Reading a minibinder interface through its mutations

Target, a YhcG N-terminal domain-containing protein from Bacillota: MTNKLSKYVKTDSVFEDACNIIETAQKVAYSVVDLTLVHRNWHLGKRITDEELKGESRAEYGAEVIKKLSKDLNAQYGRVYTKTNLYNFYSFYKMYPEIFHLKSGKFKIC

Starting binder, 63 residues: GNEEKEEDVRMKKVMYLIFDQHAEKLRQKIEAGEDTPEVRKKYAKARRMAAKAYKDYKEAENQ

Folding the sequences together gives this model.
């Protein structure tokens, strides 16, 4: 997305220059994937929190939301959405509920 | 297969980094003078979550 990583220094080695180009491009691509995962995990945490707030019972309700969601997501998308992972997404949202409203001027995580 | 493993490992690393950065932020607050029972409690929790996330990340990496 940014061109800050477009500085490629030419050396006497075609092979080493090509390796650097490939590795730099891979690092940029991994950074984009990581940001997408952060956004996804945060939004999943928010949705779990929103559902928890609709509950009639305060005991175990958030845990039941996570348990049921994990079962359904595992069936649909695979084992990445374990109860442990969903709890971590929930906790992430709780720590940073306004991460996209950077009023404090702090940098983003990652 | 291997694509699901790689995605899982990458996701777990991201969660570890998030919790670790949060713990470091709280540690810096304590050193800067915001040394209250509330901040220390949040710090201890962030440390535990980071430690668990790190363990999960390394276990997934070694699978």
């Amino acid at each position: 997305m940014t061109n800050k990583l477009s500085k490629y220094v030419k050396t006497d080695s075609v092979f080493e220059d090509a390796c650097n180009i490939i590795e730099t491009a891979q690092k940029v691509a991994y950074s984009v994937v990581d940001l997408t995962l952060v956004h996804r995990n945060w939004h999943l945490g928010k949705r779990i929190t929103d559902e928890e707030l609709k509950g009639e019972s305060r005991a175990e309700y958030g845990a039941e939301v996570i348990k049921k969601l994990s079962k359904d997501l595992n069936a649909q998308y695979g084992r990445v959405y374990t109860k442990t992972n969903l709890y971590n997404f929930y906790s992430f949202y709780k720590m940073y509920p306004e991460i996209f409203h950077l009023k404090s001027g702090k940098f983003k995580i990652c | 297969g291997n694509e699901e493993k790689e995605e899982d490992v990458r996701m777990k690393k991201v969660m570890y980094l998030i919790f670790d950065q949060h713990a470091e932020k709280l540690r810096q607050k304590i050193e800067a003078g915001e040394d209250t029972p509330e901040v220390r409690k949040k710090y201890a929790k962030a440390r535990r979550m980071a430690a668990k996330a790190y363990k999960d990340y390394k276990e997934a990496e070694n699978q």

The site was a largely helical surface of the target. Along the binder's first helix, Glu7, Arg10 and Val14 met a partly charged patch formed by the target's Val33, Asp34, Leu37 and Arg40. The binder's Met11, Met15, Ile18, Phe19 and His22 continued along a stretch rich in aromatic and amide side chains, including the target's Asn88, Phe89, Phe92, Met95 and Tyr96. Met49 reached in from the binder's second helix.

All structures and outcomes here came from computational prediction, and none was tested experimentally. Each trial mutated the parent, meaning the best binder up to that point.

Trial 1. E4D shortened a loop residue that grazed the target's Tyr77, Gly78 and Val80, while E7T replaced a salt-bridge partner of the target's Arg40. The pair was predicted to weaken binding, and no reliable pose emerged. Threonine is short and uncharged, so loss of the salt bridge was a plausible cause.

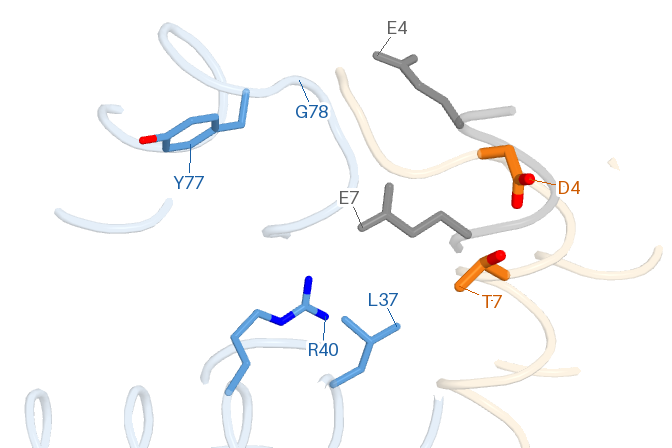
E7T and E4D near the target's Leu37, Arg40, Tyr77 and Gly78, with old side chains gray, new ones orange and target residues blue. Only one of the repeated predictions is pictured each time, with dashes for its possible hydrogen bonds; the description keeps to bonds found in a majority of the models.

Trial 2. E4S and D8Q changed residues at the fringe of the site, and I18V trimmed one that rested on the target's Phe92. Predicted binding weakened, leaving the binder's placement uncertain. Valine may have covered the ring less well, although the three effects could not be separated.

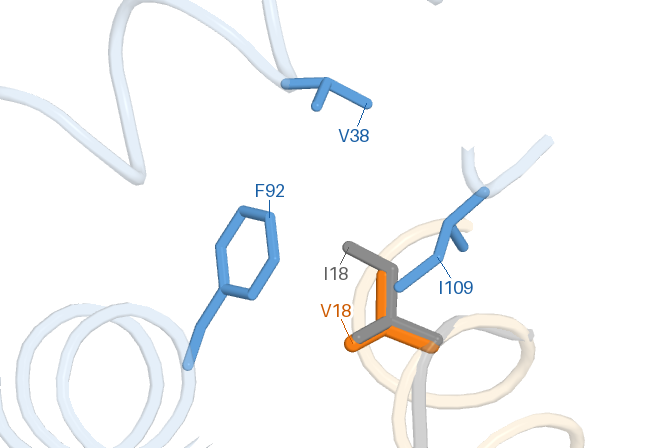
I18V, overlaid on the parent's pose, with the target's Val38, Phe92 and Ile109.

Trial 3. R10L replaced an arginine lying against the target's Val33 and Leu37, and K52D reversed a charge that brushed its Thr84. This variant was also predicted to bind more weakly and could not be placed with confidence. Leucine suits nonpolar neighbors, but perhaps the target's nearby Asp34 favored a positive charge.

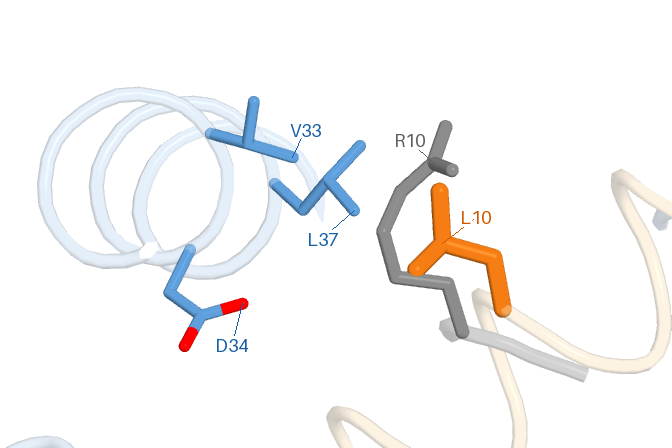
R10L beside the target's Val33, Asp34 and Leu37.

Trial 4. R10V and K52Y revisited those positions, joined by H22L at a histidine that touched the target's Met95 and hydrogen-bonded to its Tyr96. Weaker binding was predicted, without a dependable structure. Leucine's side chain cannot hydrogen-bond, which was one possible cost among several.

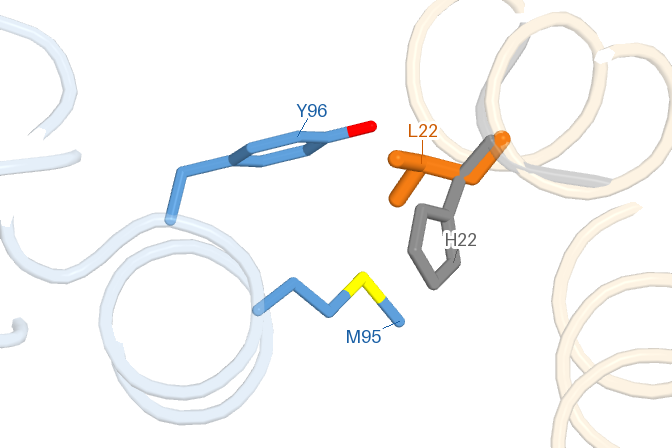
H22L, superimposed on the parent's pose, with the target's Met95 and Tyr96.

Trial 5. K5H changed a loop residue with no consistent target contact. Predicted binding was essentially unchanged. The histidine found no lasting partner either, and the starting binder remained the parent.

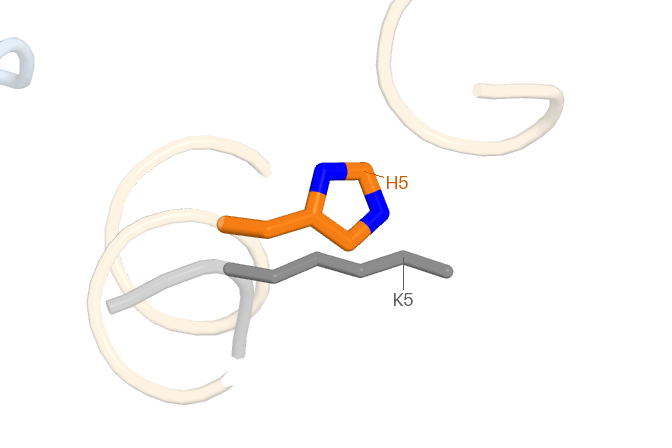
K5H, with no target residue near enough to be drawn.

Trial 6. F19L replaced the ring that lay across the target's Asn88, Ser91 and Met95. On its own, this mutation was predicted to weaken binding, and the pose became uncertain. Leucine is also hydrophobic, so the size or flat shape of phenylalanine probably mattered.

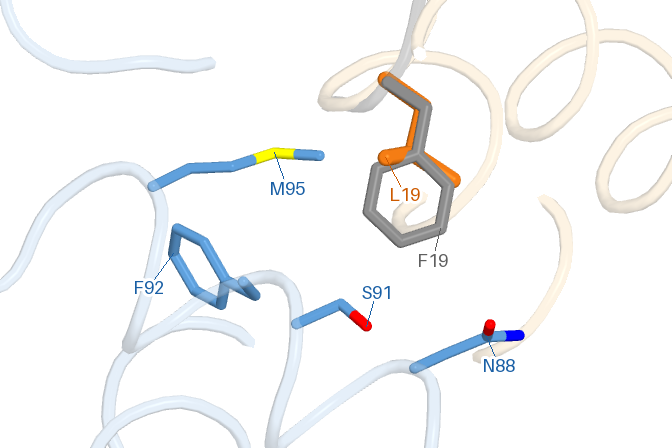
F19L, overlaid on the parent's pose, with the target's Asn88, Ser91, Phe92 and Met95.

Trial 7. M15L altered a residue nestled among the target's Asn41, Asn88, Phe89 and Phe92. It came with F19I at the ring just discussed and K25M at a position without a steady partner. The prediction was for weaker binding, with no trustworthy pose. Branched side chains may have fitted poorly where a flexible methionine and a flat ring had been.

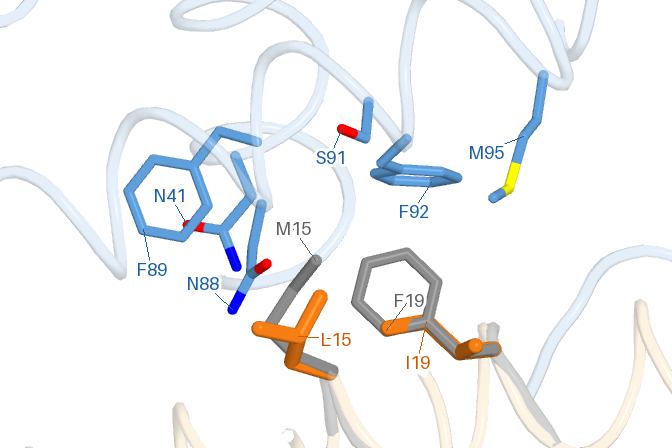
M15L and F19I, placed on the parent's pose, with the target's Asn41, Asn88, Phe89, Phe92 and Met95.

Trial 8. E6R and K25E reversed the charges of two residues, neither in regular contact with the target. Together they were predicted to strengthen binding greatly, and the variant became the parent. Arg6 still had no steady partner, but Glu25 formed a salt bridge with the target's Lys106 and both leaned on and hydrogen-bonded to its Tyr96. The binder's Val14 and Leu17 now reached the target's Ile109, and Ile18 reached its Phe107, while Met49 left the target's Met95. Replacing a like charge with an opposite one near Lys106 may have helped engage that loop, though K25E was never tested alone.

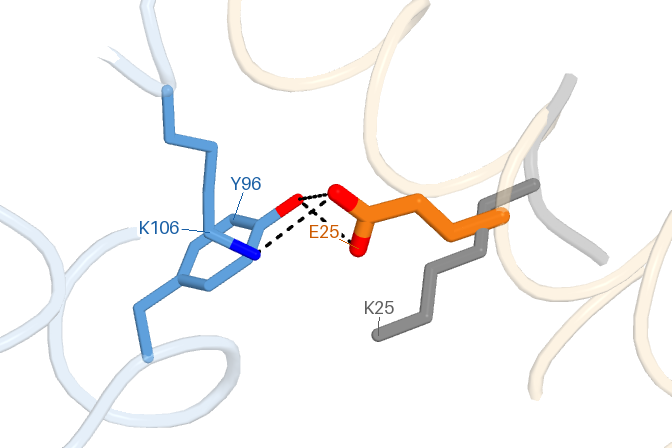
K25E with the target's Tyr96 and Lys106.

Trial 9. In this parent, Gln21 hydrogen-bonded to the backbone of the target's Lys106 and lay against its Phe107, while His22 touched its Met95 and hydrogen-bonded to its Tyr96. Q21V and H22N changed both. Predicted binding weakened sharply, and no convincing pose remained. Valine lacks glutamine's amide and asparagine lacks histidine's ring, so either could have loosened this end of the interface.

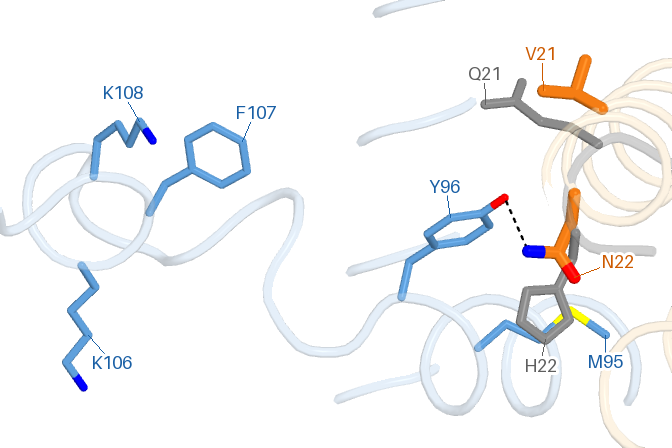
H22N and Q21V near the target's Met95, Tyr96, Lys106 and Phe107.

Trial 10. Q21G removed that same glutamine side chain, while K12Y and K52Y put tyrosines at positions skimming the target's Asn85 and Thr84, respectively. The combination was predicted to weaken binding greatly, and its placement was unresolved. Glycine could not replace the amide's hydrogen bond and tends to destabilize helices, though the bulky tyrosines may also have contributed.

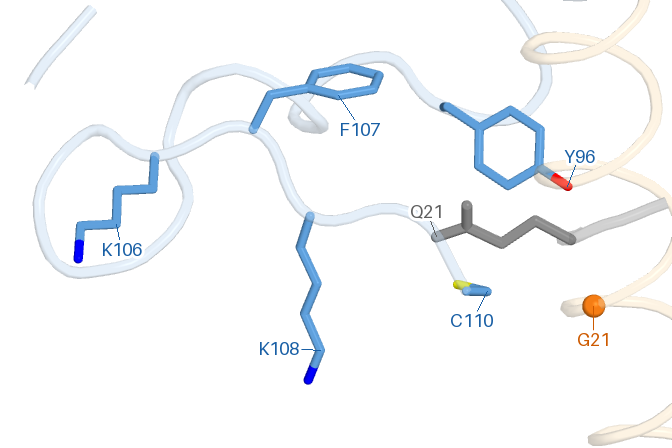
Q21G with the target's Tyr96, Lys106, Phe107 and Lys108.

Trial 11. M11V, I18M and F19I reshaped the hydrophobic face. Met11 had touched the target's Asn85 and Phe89, Ile18 its Phe92 and Phe107, and Phe19 the surface around its Met95. Much weaker binding was predicted, with no reliable structure. All three replacements were nonpolar, which suggested that shape mattered as well as hydrophobicity.

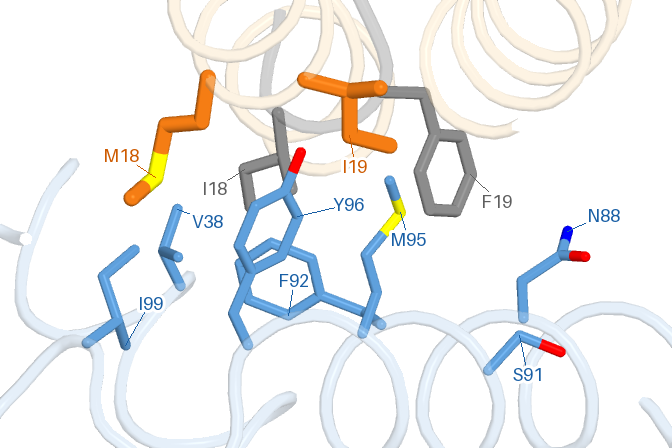
I18M and F19I among the target's Val38, Asn88, Phe92, Met95 and Tyr96.

Trial 12. R10M replaced an arginine that in this parent bridged to the target's Asp34, touched its Tyr30 and Leu37, and hydrogen-bonded to the Tyr30 backbone. F19A removed the ring over the target's Met95, and Q21M the amide at its Lys106. Predicted binding fell steeply, and the pose was indeterminate. The damage may have been spread along the whole helix.

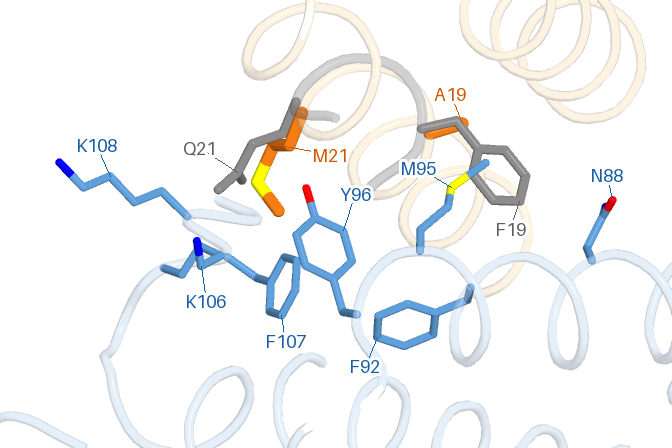
Q21M and F19A, superimposed on the parent's pose, with the target's Asn88, Phe92, Met95, Lys106 and Phe107.

Trial 13. K13R exchanged one positive residue for another at a position with no steady target contact. It was predicted to strengthen binding and was carried forward. Arg13 formed a salt bridge with the target's Asp34 and a hydrogen bond to the backbone of its Ile109. Arginine's longer reach and broad guanidinium group probably let it span partners that lysine had missed.

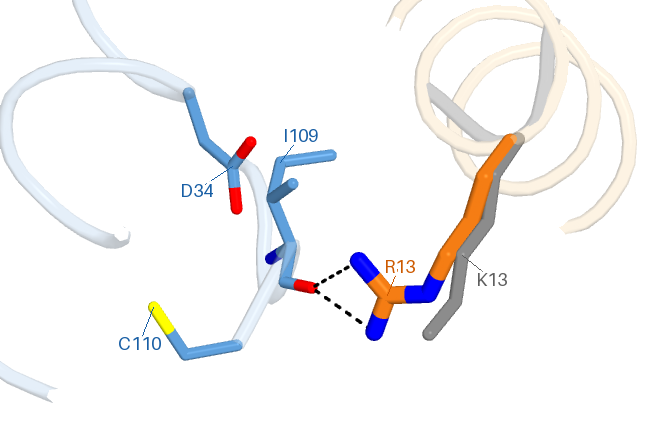
K13R with the target's Asp34, Ile109 and Cys110.

Trial 14. I18V, this time alone, took one methyl group from the residue resting on the target's Phe92. The mutation was predicted to weaken binding greatly. Val18 still touched Phe92 and also met the target's Phe107, but the binder's Arg13 and Leu17 lost their hold on the target's Ile109, and Glu25 no longer rested on its Tyr96. The smaller side chain may have subtly changed how the helix sat, at a cost to its neighbors.

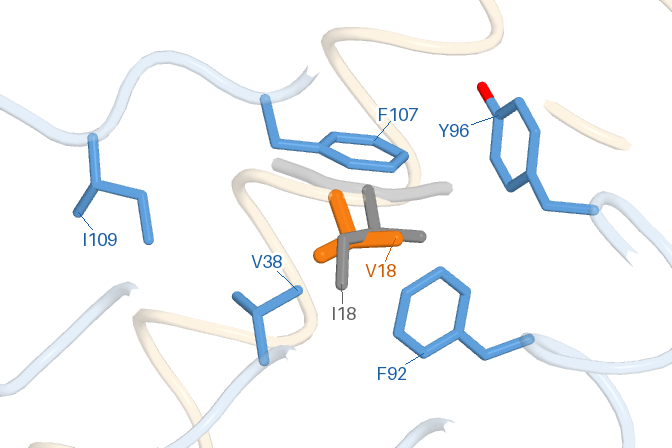
I18V among the target's Val38, Phe92, Tyr96, Phe107 and Ile109.

Trial 15. H22I replaced the histidine bonded to the target's Tyr96, M49L a residue lying on its Tyr87 and Ser91, and K52D the lysine near its Thr84. A large loss of binding was predicted. Ile22 kept touching the target's Met95 and Tyr96 but made no hydrogen bonds, Leu49 retained only Ser91, and Asp52 had no steady partner. The binder's Gln21 also lost its bond to the target's Lys106. Nonpolar contact apparently could not make up for these losses.

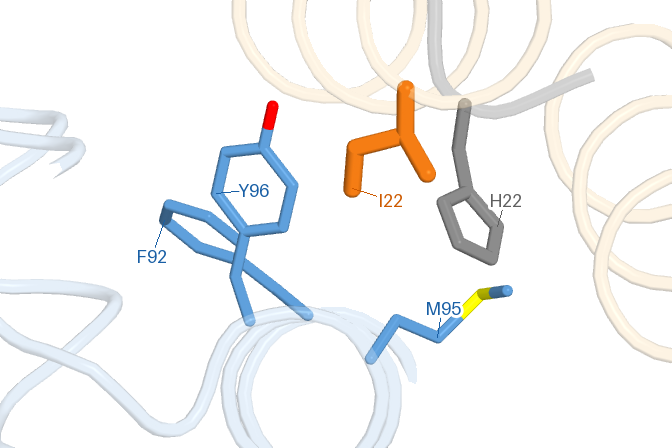
H22I with the target's Phe92, Met95 and Tyr96.

Trial 16. D8T changed a residue grazing the target's Asn85, R13L the arginine linking its Asp34 and Ile109, and H22Y the histidine at its Tyr96. Predicted binding was far weaker. Thr8 brushed the target's Val80, and Leu13 lay on its Tyr30 without arginine's polar links. Tyr22 kept the packing and the backbone hydrogen bond to Tyr96 but lost histidine's other one. The missing polar contacts at positions 13 and 22 were the likeliest explanation.

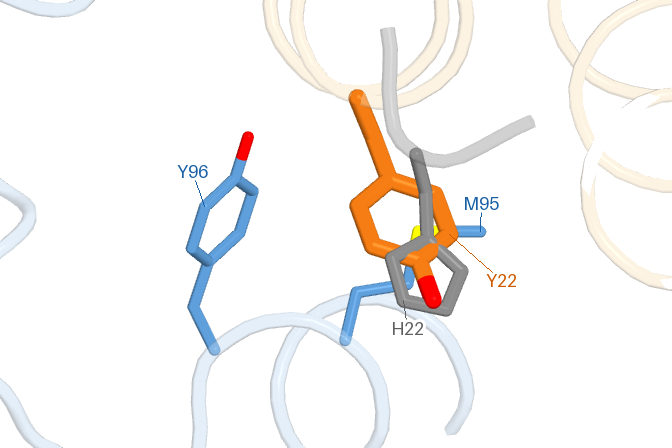
H22Y with the target's Met95 and Tyr96.

Trial 17. K5H changed the unengaged loop lysine, D8P the aspartate near the target's Asn85, and M11N the methionine on its Asn85 and Phe89. The set was predicted to strengthen binding and became the parent. Asn11 hydrogen-bonded to the target's Arg40 and Asn41, His5 settled on its Tyr30, and Pro8 had no steady contact. The binder's Glu7 took over from Arg10 against the target's Leu37. An amide plausibly suited this polar patch, and proline is often tolerated near the start of a helix. No mutation could be credited individually, and K5H alone had been neutral in an earlier parent.

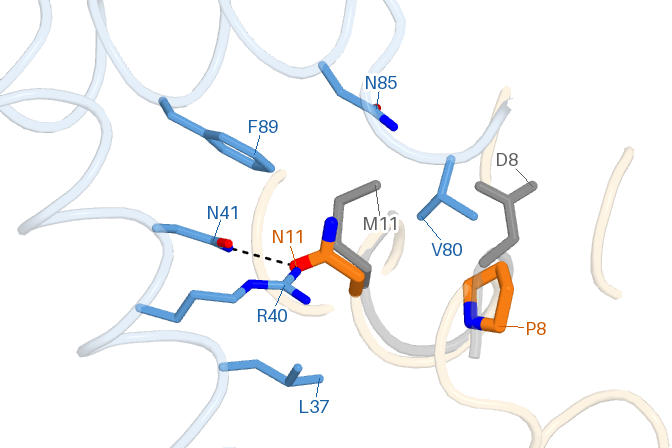
M11N and D8P near the target's Leu37, Arg40, Asn41, Asn85 and Phe89.

Trial 18. R10N replaced the arginine on the target's Tyr30 and Asp34, and H22L the histidine on its Met95 and Tyr96. The pair was predicted to weaken binding severely. Asn10 made only glancing contacts and no salt bridge, while Leu22 kept Met95 but lost Tyr96. The binder's Met15, Leu17 and Gln21 also lost contacts. Removing polar anchors at both ends probably let the helix shift.

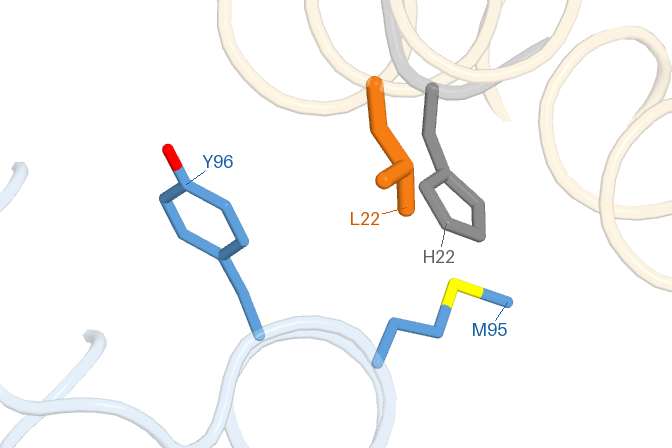
H22L with the target's Met95 and Tyr96.

The best design overall came from trial 17 and carried K5H, E6R, D8P, M11N, K13R and K25E. It had a confidently modelled interface and was predicted to bind far more strongly than the starting binder.

Its sequence: GNEEHREPVRNKRVMYLIFDQHAEELRQKIEAGEDTPEVRKKYAKARRMAAKAYKDYKEAENQ

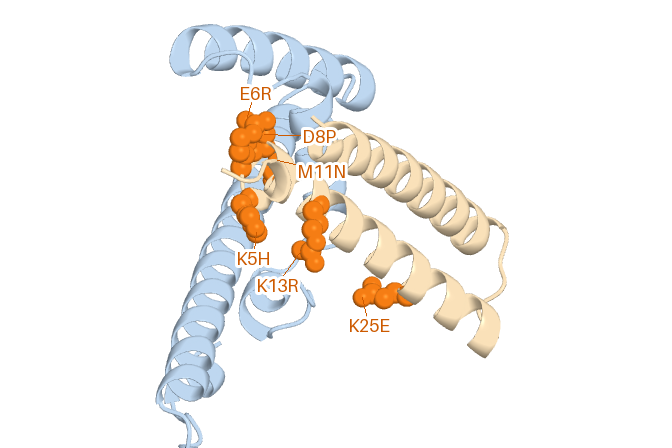
The final complex, with the target pale blue, the binder pale orange and side chains that differ from the start as orange spheres.

For this target, the predictions favored a helix with a closely fitted hydrophobic center: the binder's Met15, Ile18 and Phe19 over the target's Asn88, Phe89, Phe92 and Met95. Single mutations supported keeping the full isoleucine at 18 and the aromatic ring at 19.

At one end, they favored an acid at binder position 7 and an amide at 11 facing the target's Arg40, with arginines at 10 and 13 near its Asp34. Arg13 improved predicted binding on its own, although its contacts were not among the steady ones in the final model. At the other end, they favored the binder's Gln21, His22 and Glu25 as polar partners for the target's Tyr96 and Lys106, with Leu17 against its Ile109.

The changes to avoid were shrinking the central side chains and trading polar anchors for nonpolar ones. Every variant that replaced the binder's Arg10, Gln21 or His22 was predicted to bind more weakly, though each also carried other mutations.